Q: The target is large ribosomal subunit protein mL53 from Chromadorea: MCKMWERIRFGVRWRTAERTALAVRGVDLKNVKSIQFSFDPFYHDCRSLRTFWFLISSPYVQRTNPLMKVDCDVRNDRQPPYFCANLNDGKKLLFRTSGMHVMDLLMTFNRLLGNPEFGKSGIRPLPKID

The starting antibody Fv, numbered sequentially along its heavy (HC) and light (LC) chains, is: VH: EVQLVQSGAEVKEPGSSVKVSCKASGGIFRNLIISWVRQAPGQGLEWMGVIILAYGEINYAQKFQGRVTITADESTTTVYMELSSLRSDDTALYYCARMPYYTPNILVWNENGDPWGQGTLVTVSS VL: AIRMTQSPSSLSASVGDRVTITCRASQSIDYQLNWYQQKPGKAPKVLIYGASTPPSGVPSRFSGSGSGTDFTLTISRLQPEDFATYYCQQAFGYLYSFGGGTKVEIK

Predicted starting complex, target first:
């Protein structure tokens, strides 16, 4: 009985950097008016906020909205980091980035903006709505 | 600014189904989070279910699980709620409303508030 | 399911009074609670997002507080247009159940 091998499903494994690059390619800031970052540099868990900020500052992403305003509030209160994105339609997105992995942050950010999914990127797509 | 306009009042017989529409305008349809809420005469608000269009996710209140179906049509920017196996106690005013979104790490709200539809009266005759 | 217990179910008050409405959740919902106002014949209108944040245009006399299981809506100086029914709503985990409501009537 050798037939079981004929139906083996193979997933594509992506390195972390490749998956991040594919997720960043899905970012479209056209509907984002501004982003305010707020963090304390001495807080122990700012990596996801810093990485997110770095990734959206790339020339590729910035071309989707060159006029988007970015502000930063550097604090000294030892409190967790966050950012707030203000959309053109008045919608506000607040992300408490402490404890979030940057991939989950990027994926959720894109979905809440309504950006198209990249189903072949190694990033698992959400179910389509009927 | 988003506006929600619902379909007109309906009179239905017990055992039948009703499908109420909620047309959204003035925003980006994929960004919407739409709940269905009903209010029986003289009663409080009762949440029925939500569709999170950006996430492609639908959640129903346990009381209505199996009887309610929420769907959406992006081409017409319309959300639908269908309630099956109607009973006389389903007589109510049915609203669609845009909702905020909360998780432990994420808060989504609207600076100018969230609109509700005008309501659709569904009467189930005995 | 998360039960929302809202109290009182009704109250009578005069213009200028300070009114307090409470809402208790059967389990912690962190800060994920909204407050709504509904006048007769009208759709509800949001007053407070996330326990304490009013949208633009909500009068400053409306304030919300609390986290976890116990939440309060306060109207500091009741006005004639504030006679309405008030609802709390939990938003934890994509579930949006409402409290039973509090009817505020003129004395």
């Amino acid at each position: 009985m050798c037939k079981m091998w004929e139906r083996i499903r193979f997933g594509v494994r992506w390195r972390t950097a490749e998956r991040t690059a594919l997720a960043v390619r899905g970012v479209d800031l056209k509907n984002v008016k501004s982003i305010q970052f707020s963090f304390d540099p001495f807080y122990h868990d700012c990596r996801s906020l810093r990485t997110f900020w770095f990734l959206i500052s790339s020339p590729y992403v910035q071309r989707t909205n060159p006029l988007m305003k970015v502000d930063c509030d550097v604090r000294n209160d030892r409190q967790p980091p966050y950012f707030c994105a203000n959309l053109n339609d008045g919608k506000k997105l607040l992300f408490r980035t402490s404890g979030m992995h940057v991939m989950d942050l990027l994926m959720t950010f894109n979905r809440l903006l309504g950006n198209p999914e990249f189903g072949k990127s190694g990033i698992r797509p959400l179910p389509k709505i009927d | 600014e988003v506006q929600l306009v619902q379909s007109g009042a309906e009179v239905k017989e017990p055992g039948s189904s009703v499908k109420v529409s909620c047309k959204a305008s003035g925003g980006i349809f994929r960004n919407l989070i739409i709940s269905w809420v009903r209010q029986a005469p003289g009663q409080g608000l009762e949440w029925m279910g939500v569709i999170i269009l950006a996430y492609g996710e639908i959640n129903y209140a346990q009381k209505f699980q199996g009887r309610v179906t929420i769907t959406a049509d992006e081409s017409t920017t319309t959300v639908y709620m269908e309630l099956s196996s109607l009973r006389s106690d389903d007589t109510a005013l049915y609203y669609c409303a845009r909702m905020p979104y909360y998780t432990p790490n994420i808060l989504v709200w609207n600076e100018n508030g969230d609109p509700w539809g005008q309501g659709t009266l569904v009467t189930v005759s005995s | 399911a998360i039960r929302m217990t809202q109290s009182p179910s009704s109250l009578s008050a005069s213009v200028g009074d300070r009114v307090t409405i409470t809402c208790r959740a059967s389990q912690s919902i962190d800060y994920q609670l909204n407050w709504y106002q509904q006048k007769p014949g009208k759709a509800p209108k949001v007053l407070i997002y996330g326990a304490s944040t009013p949208p633009s245009g909500v009068p400053s006399r409306f304030s919300g507080s609390g986290s976890g299981t116990d939440f309060t809506l306060t109207i500091s100086r009741l006005q004639p247009e504030d006679f309405a029914t008030y609802y709390c709503q939990q938003a934890f985990g994509y579930l949006y159940s409402f409290g039973g409501g509090t009817k505020v009537e003129i004395k």

A: Every structure and binding outcome here is computed rather than measured.

Q: HC I106 rests against target F95 and T108, while HC W109 touches target K92 and L94 and forms a backbone hydrogen bond with K92. Do HC I106Y and W109Q make the binder stick better?

A: No, predicted binding is far worse. The model cannot place this variant reliably, so neither swap's contacts can be read. The starting design remains the template, the best so far on which each variant is built.

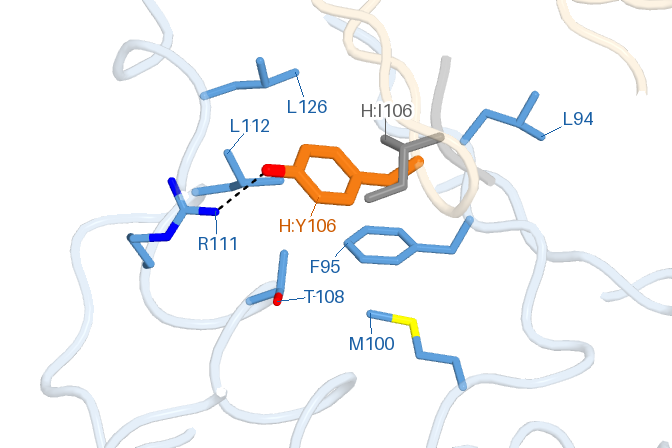
HC I106Y near target F95, T108 and L112, with the old side chain gray, the new one orange and target residues blue. Here and below, any dashes link polar atoms that lie close in one sampled model; the discussion ignores those that don't recur across predictions.

Q: HC I28 touches target N31, and HC E111 bonds to the target G90 backbone and lies against K92. What do HC I28V and E111Y do?

A: Decline, and a large one, is the prediction. The pose moves and HC V28 has no stable contact, while HC Y111 keeps the backbone bond and touches G90 and K92. Losing a negative charge beside a lysine may matter, but neither swap is isolated.

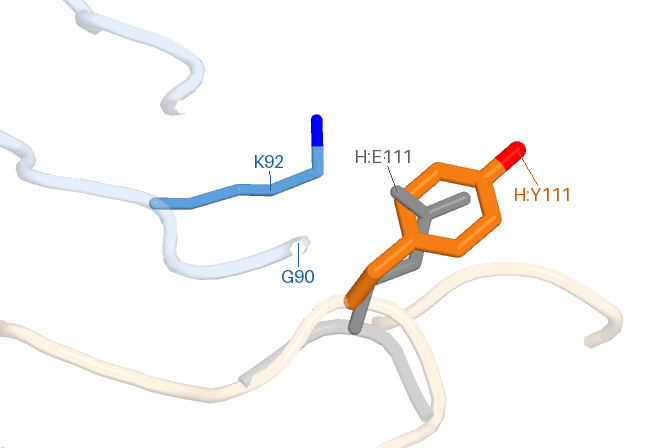
HC E111Y beside target G90 and K92.

Q: HC N110 grazes target G90 and K91, next to HC E111 on K92. Is binding lost with HC N110S and E111D?

A: Yes, predicted binding declines. Both positions keep their partners, but the binder shifts, separating HC Y55 from target R111 and HC V108 from target K91. The shorter side chains may seat the loop differently.

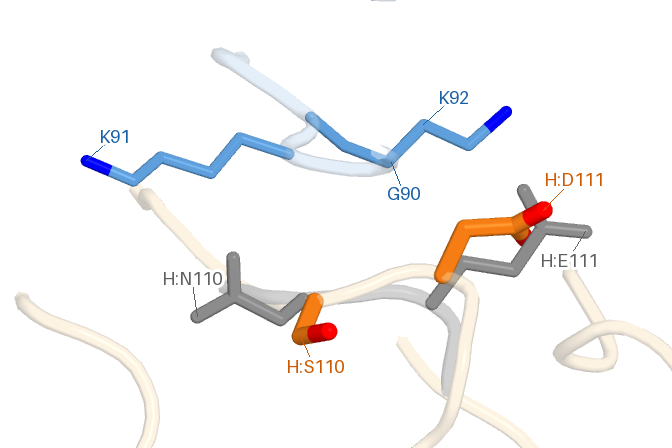
HC N110S and E111D near target G90, K91 and K92.

Q: HC I28 meets target N31, and HC Y55 leans on R111 in a target helix. Do HC I28K and Y55W improve binding?

A: No, predicted binding stays roughly where it is. In a shifted pose, HC K28 has no lasting partner and HC W55 only brushes R111, suggesting that neither original contact is essential. The template is unchanged.

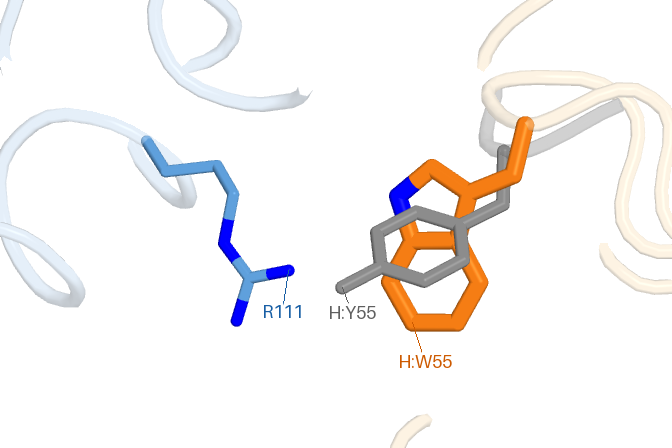
HC Y55W near target R111, with the old binder laid onto the new pose.

Q: HC L107 and W109 both cover target L94 and pair with its strand's backbone. What is the short verdict on HC L107Y and W109E?

A: A steep predicted decline. The pose shifts, though the backbone bonds survive. HC Y107 gains a hydrogen bond to target R96, but HC E109 no longer covers K92 or L94. Losing that aromatic surface plausibly outweighs the new bond.

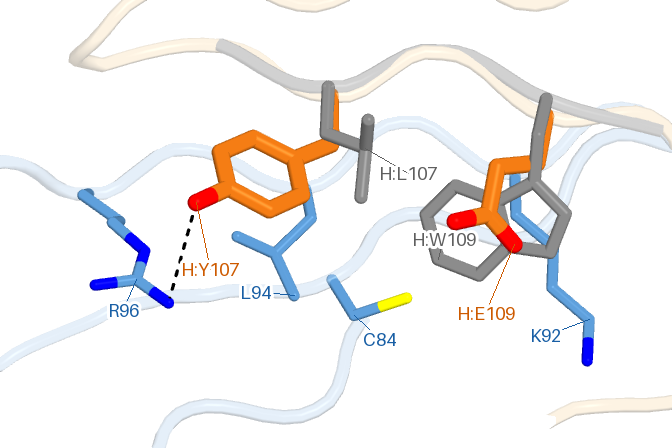
HC L107Y and W109E near target C84, K92, L94 and R96.

Q: HC M99 has no regular target partner, and LC Y31 just reaches target R96. Is binding lost with HC M99E and LC Y31L?

A: Yes, it is predicted to weaken. HC E99 stays off the target, LC L31 settles against R96, and the shifted HC Y55 trades target R111 for P127. These contacts do not clearly explain the loss.

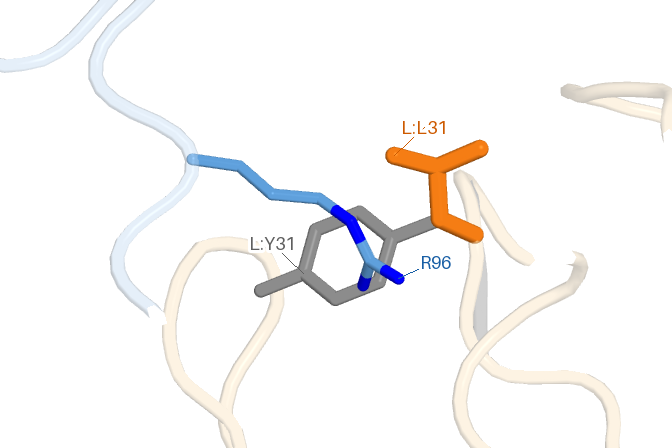
LC Y31L near target R96, with the old binder overlaid on the new pose.

Q: HC I106 sits on target F95 and T108, while LC T53 has no stable contact. Do HC I106V and LC T53F help the binder stick?

A: Yes, predicted binding improves, and this variant becomes the template. LC F53 now lies against target Y82 and L94. HC V106 keeps only F95, and HC Y55 leaves target R111 as the pose adjusts. The added ring on hydrophobic strand residues is a plausible reason, though the swaps are not tested apart.

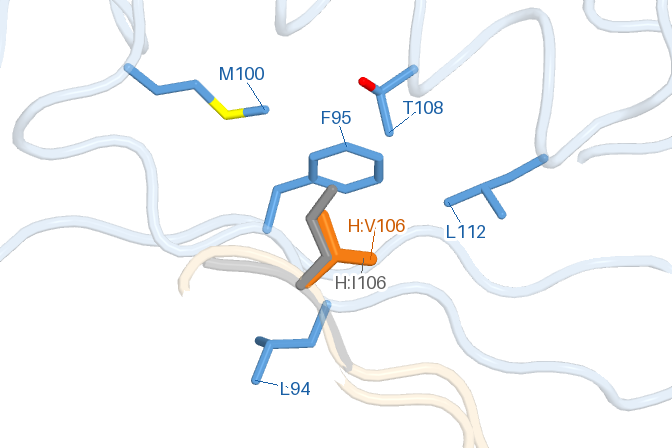
HC I106V near target F95, M100 and T108.

Q: HC R30 makes no consistent contact, and HC V108 touches target L93. How would you sum up HC R30Y and V108E?

A: A predicted decline. HC Y30 reaches target R124, and HC E108 keeps L93 and forms a salt bridge with target K91. However, the altered pose also brings positive HC R98 near that lysine. This repulsion, or the cost of placing a charge against leucine, may outweigh the gains.

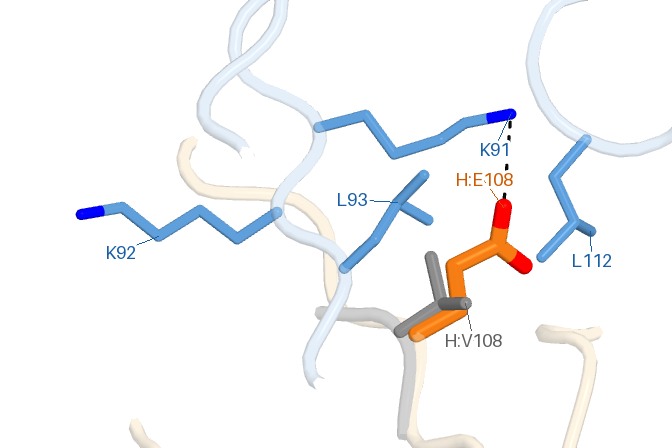
HC V108E among target K91, K92, L93 and L112.

Q: HC R30 is off the interface, while HC L107 holds target L94 through backbone and side chain. Is binding lost with HC R30K and L107I?

A: No, it is preserved in the prediction. HC K30 remains free and HC I107 keeps both interactions, as seems reasonable for such similar side chains. Neither swap is carried forward.

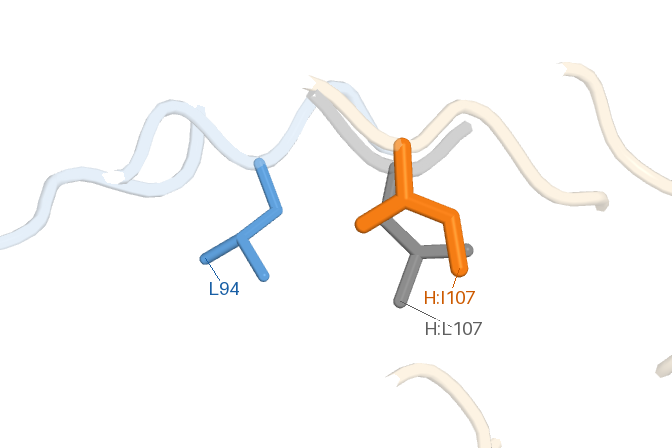
HC L107I against target L94.

Q: In this template, neither HC I28 nor HC Y55 steadily touches the target. Do HC I28T and Y55R strengthen binding?

A: Yes, predicted binding improves, and both swaps join the template. The pose changes, yet neither new residue finds a stable partner, so the contacts leave this gain unexplained.

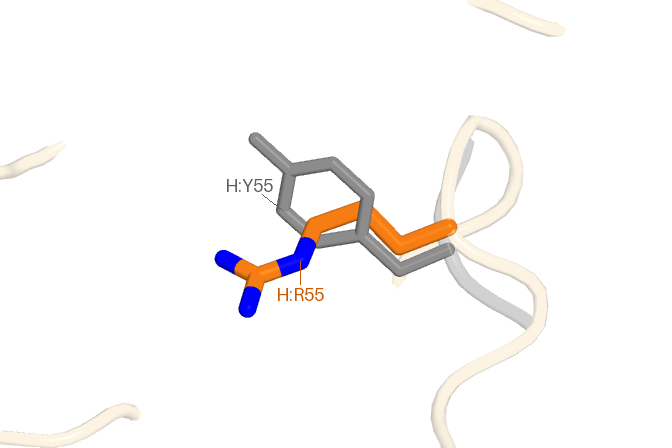
HC Y55R, with no target residue close enough to be drawn.

Q: HC E111 lies against target G90 and K92, and LC F53 against target Y82 and L94. Briefly, what follows from HC E111I and LC F53R?

A: A large predicted decline. HC I111 keeps its contacts, but LC R53 loses Y82, and LC G50 loses a backbone hydrogen bond to target R96. Removing the ring and making the binder more positive near a basic strand could both contribute.

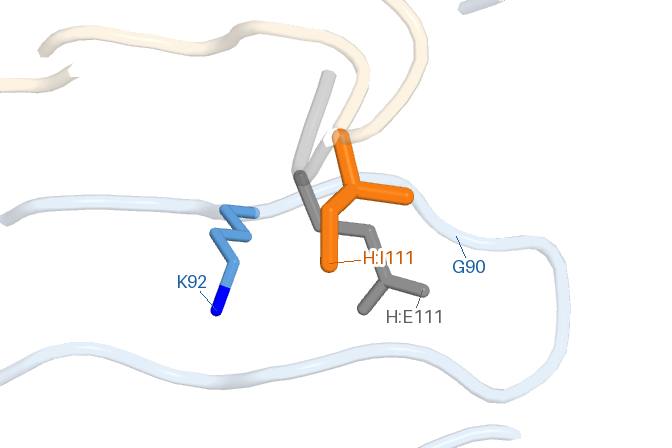
HC E111I beside target G90 and K92.

Q: HC W109 covers target K92 and L94, and LC S52 skims target R96. Is binding lost with HC W109F and LC S52K?

A: No, it is predicted to hold about level, and the template stays. HC F109 keeps K92 and the backbone bond but not L94, while LC K52 has no firm contact. Hydrogen bonds rearrange around R96, and salt bridges appear from HC E111 to target K33 and LC D30 to R96. A smaller ring may suffice, or these gains may compensate.

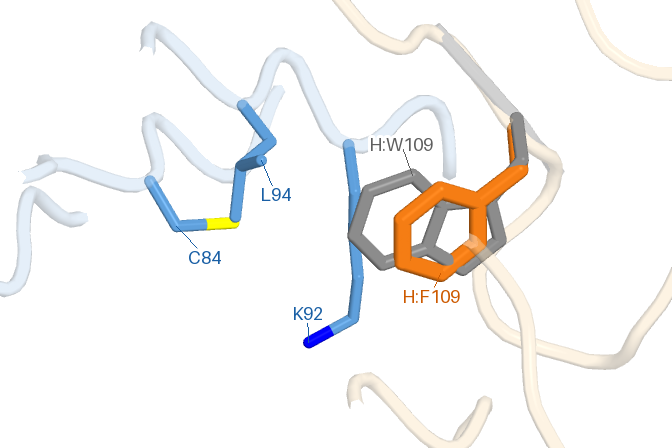
HC W109F near target C84, K92 and L94.

Q: HC N31 now lacks a steady partner, and LC Y31 rests on target R96. Do HC N31L and LC Y31E make it stick better?

A: No, predicted binding is much worse. HC L31 only grazes target K91, and LC E31 touches R96 without forming a salt bridge. A tyrosine ring may suit arginine's flat end better, though the HC swap could share the blame.

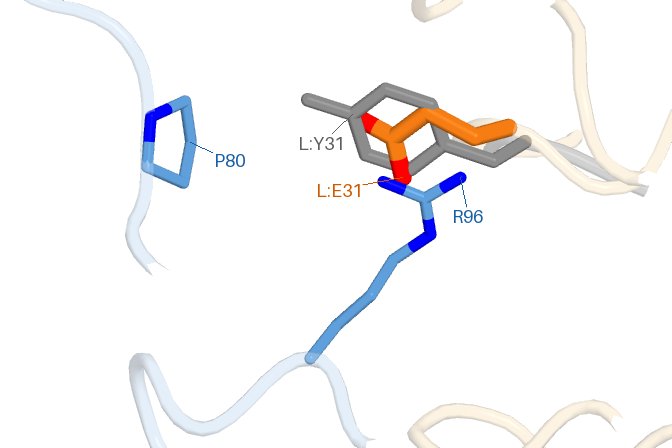
LC Y31E near target P80 and R96.

Q: HC L107 and V108 sit on target L94 and L93, respectively. What is the consequence of HC L107V and V108W, in brief?

A: A decline in modelled binding. Both keep their partners, HC W108 adds target K91, and LC S52 and F53 engage target R96 in a shifted pose. Tryptophan may be too bulky here, but the contacts alone do not account for the drop.

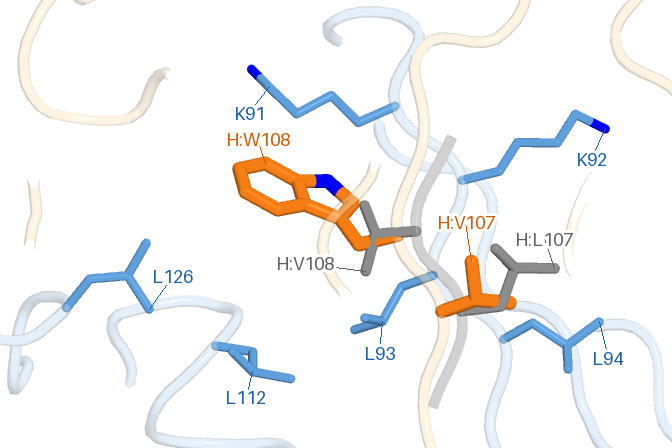
HC L107V and V108W near target K91, L93, L94 and L112.

Q: HC E111 contacts target G90 and K92, and LC Y31 contacts target R96. Is binding lost with HC E111D and LC Y31R?

A: Yes, predicted binding falls sharply. HC D111 keeps its backbone bond but lies against K92 alone, and LC R31 puts a positive charge beside R96. Repulsion is a likely cost, perhaps compounded by the shorter acid.

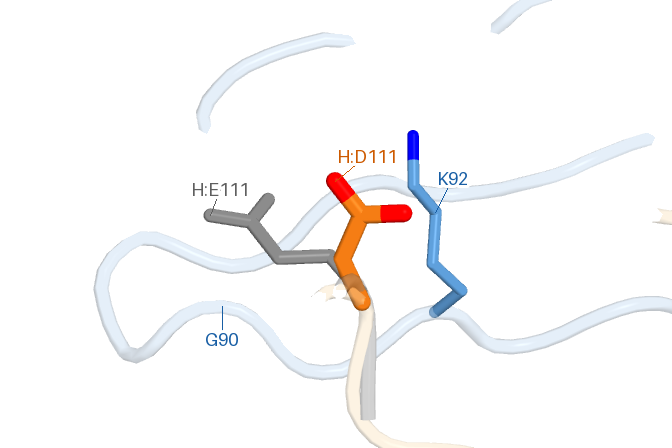
HC E111D beside target G90 and K92.

Q: LC Y31 leans on target R96, which LC S52 only brushes. Do LC Y31L and S52D improve binding?

A: No, they make predicted binding worse. LC L31 still touches R96, LC D52 finds no stable partner, and HC V108 gains target L112. Leucine may be a poor substitute for a flat ring against arginine, although it again comes with a second swap.

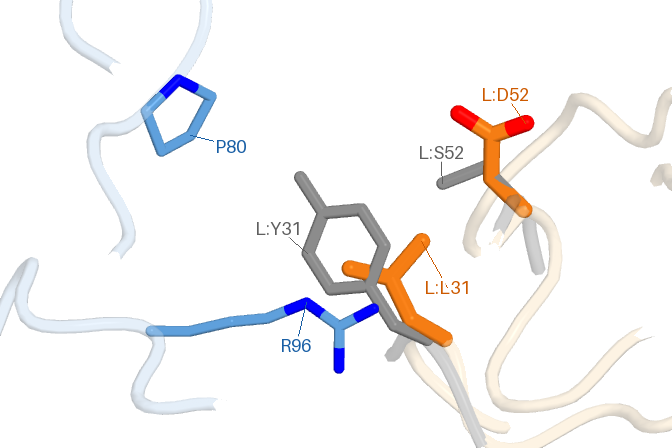
LC Y31L and S52D near target P80 and R96.

Q: Which design comes out best overall?

A: The one carrying HC I28T, Y55R and I106V with LC T53F. It is predicted to bind far better than the start, with a confidently modelled interface: VH: EVQLVQSGAEVKEPGSSVKVSCKASGGTFRNLIISWVRQAPGQGLEWMGVIILARGEINYAQKFQGRVTITADESTTTVYMELSSLRSDDTALYYCARMPYYTPNVLVWNENGDPWGQGTLVTVSS VL: AIRMTQSPSSLSASVGDRVTITCRASQSIDYQLNWYQQKPGKAPKVLIYGASFPPSGVPSRFSGSGSGTDFTLTISRLQPEDFATYYCQQAFGYLYSFGGGTKVEIK

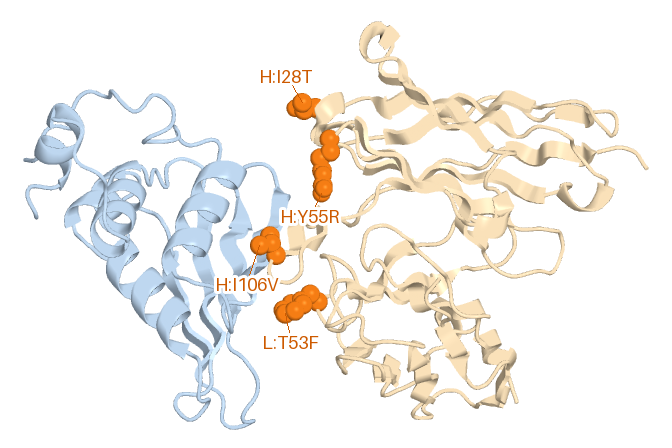
The whole final complex, with the target pale blue, the binder pale orange and side chains that differ from the start as orange spheres.

Q: What does this target want from a binder?

A: The predictions favor a CDR-H3 loop running along the target's strand, with HC N105, L107, W109 and E111 bonding backbone to backbone with target R96, L94, K92 and G90, respectively. They favor compact hydrophobic side chains at HC 106 and 108 against target F95 and L93, leucine or isoleucine at HC 107, an aromatic at HC 109 and glutamate at HC 111. LC Y31 on target R96 and LC F53 on target Y82 and L94 add rings, while the LC G50 backbone bonds to R96.

Because all swaps come in pairs, these preferences are inferences. The predictions disfavor variants that put large rings at HC 106 or 108, an acid at HC 108 or glutamine or glutamate at HC 109, and those that replace HC E111, LC Y31 or LC F53. An extra salt bridge or hydrogen bond does not by itself ensure better predicted binding.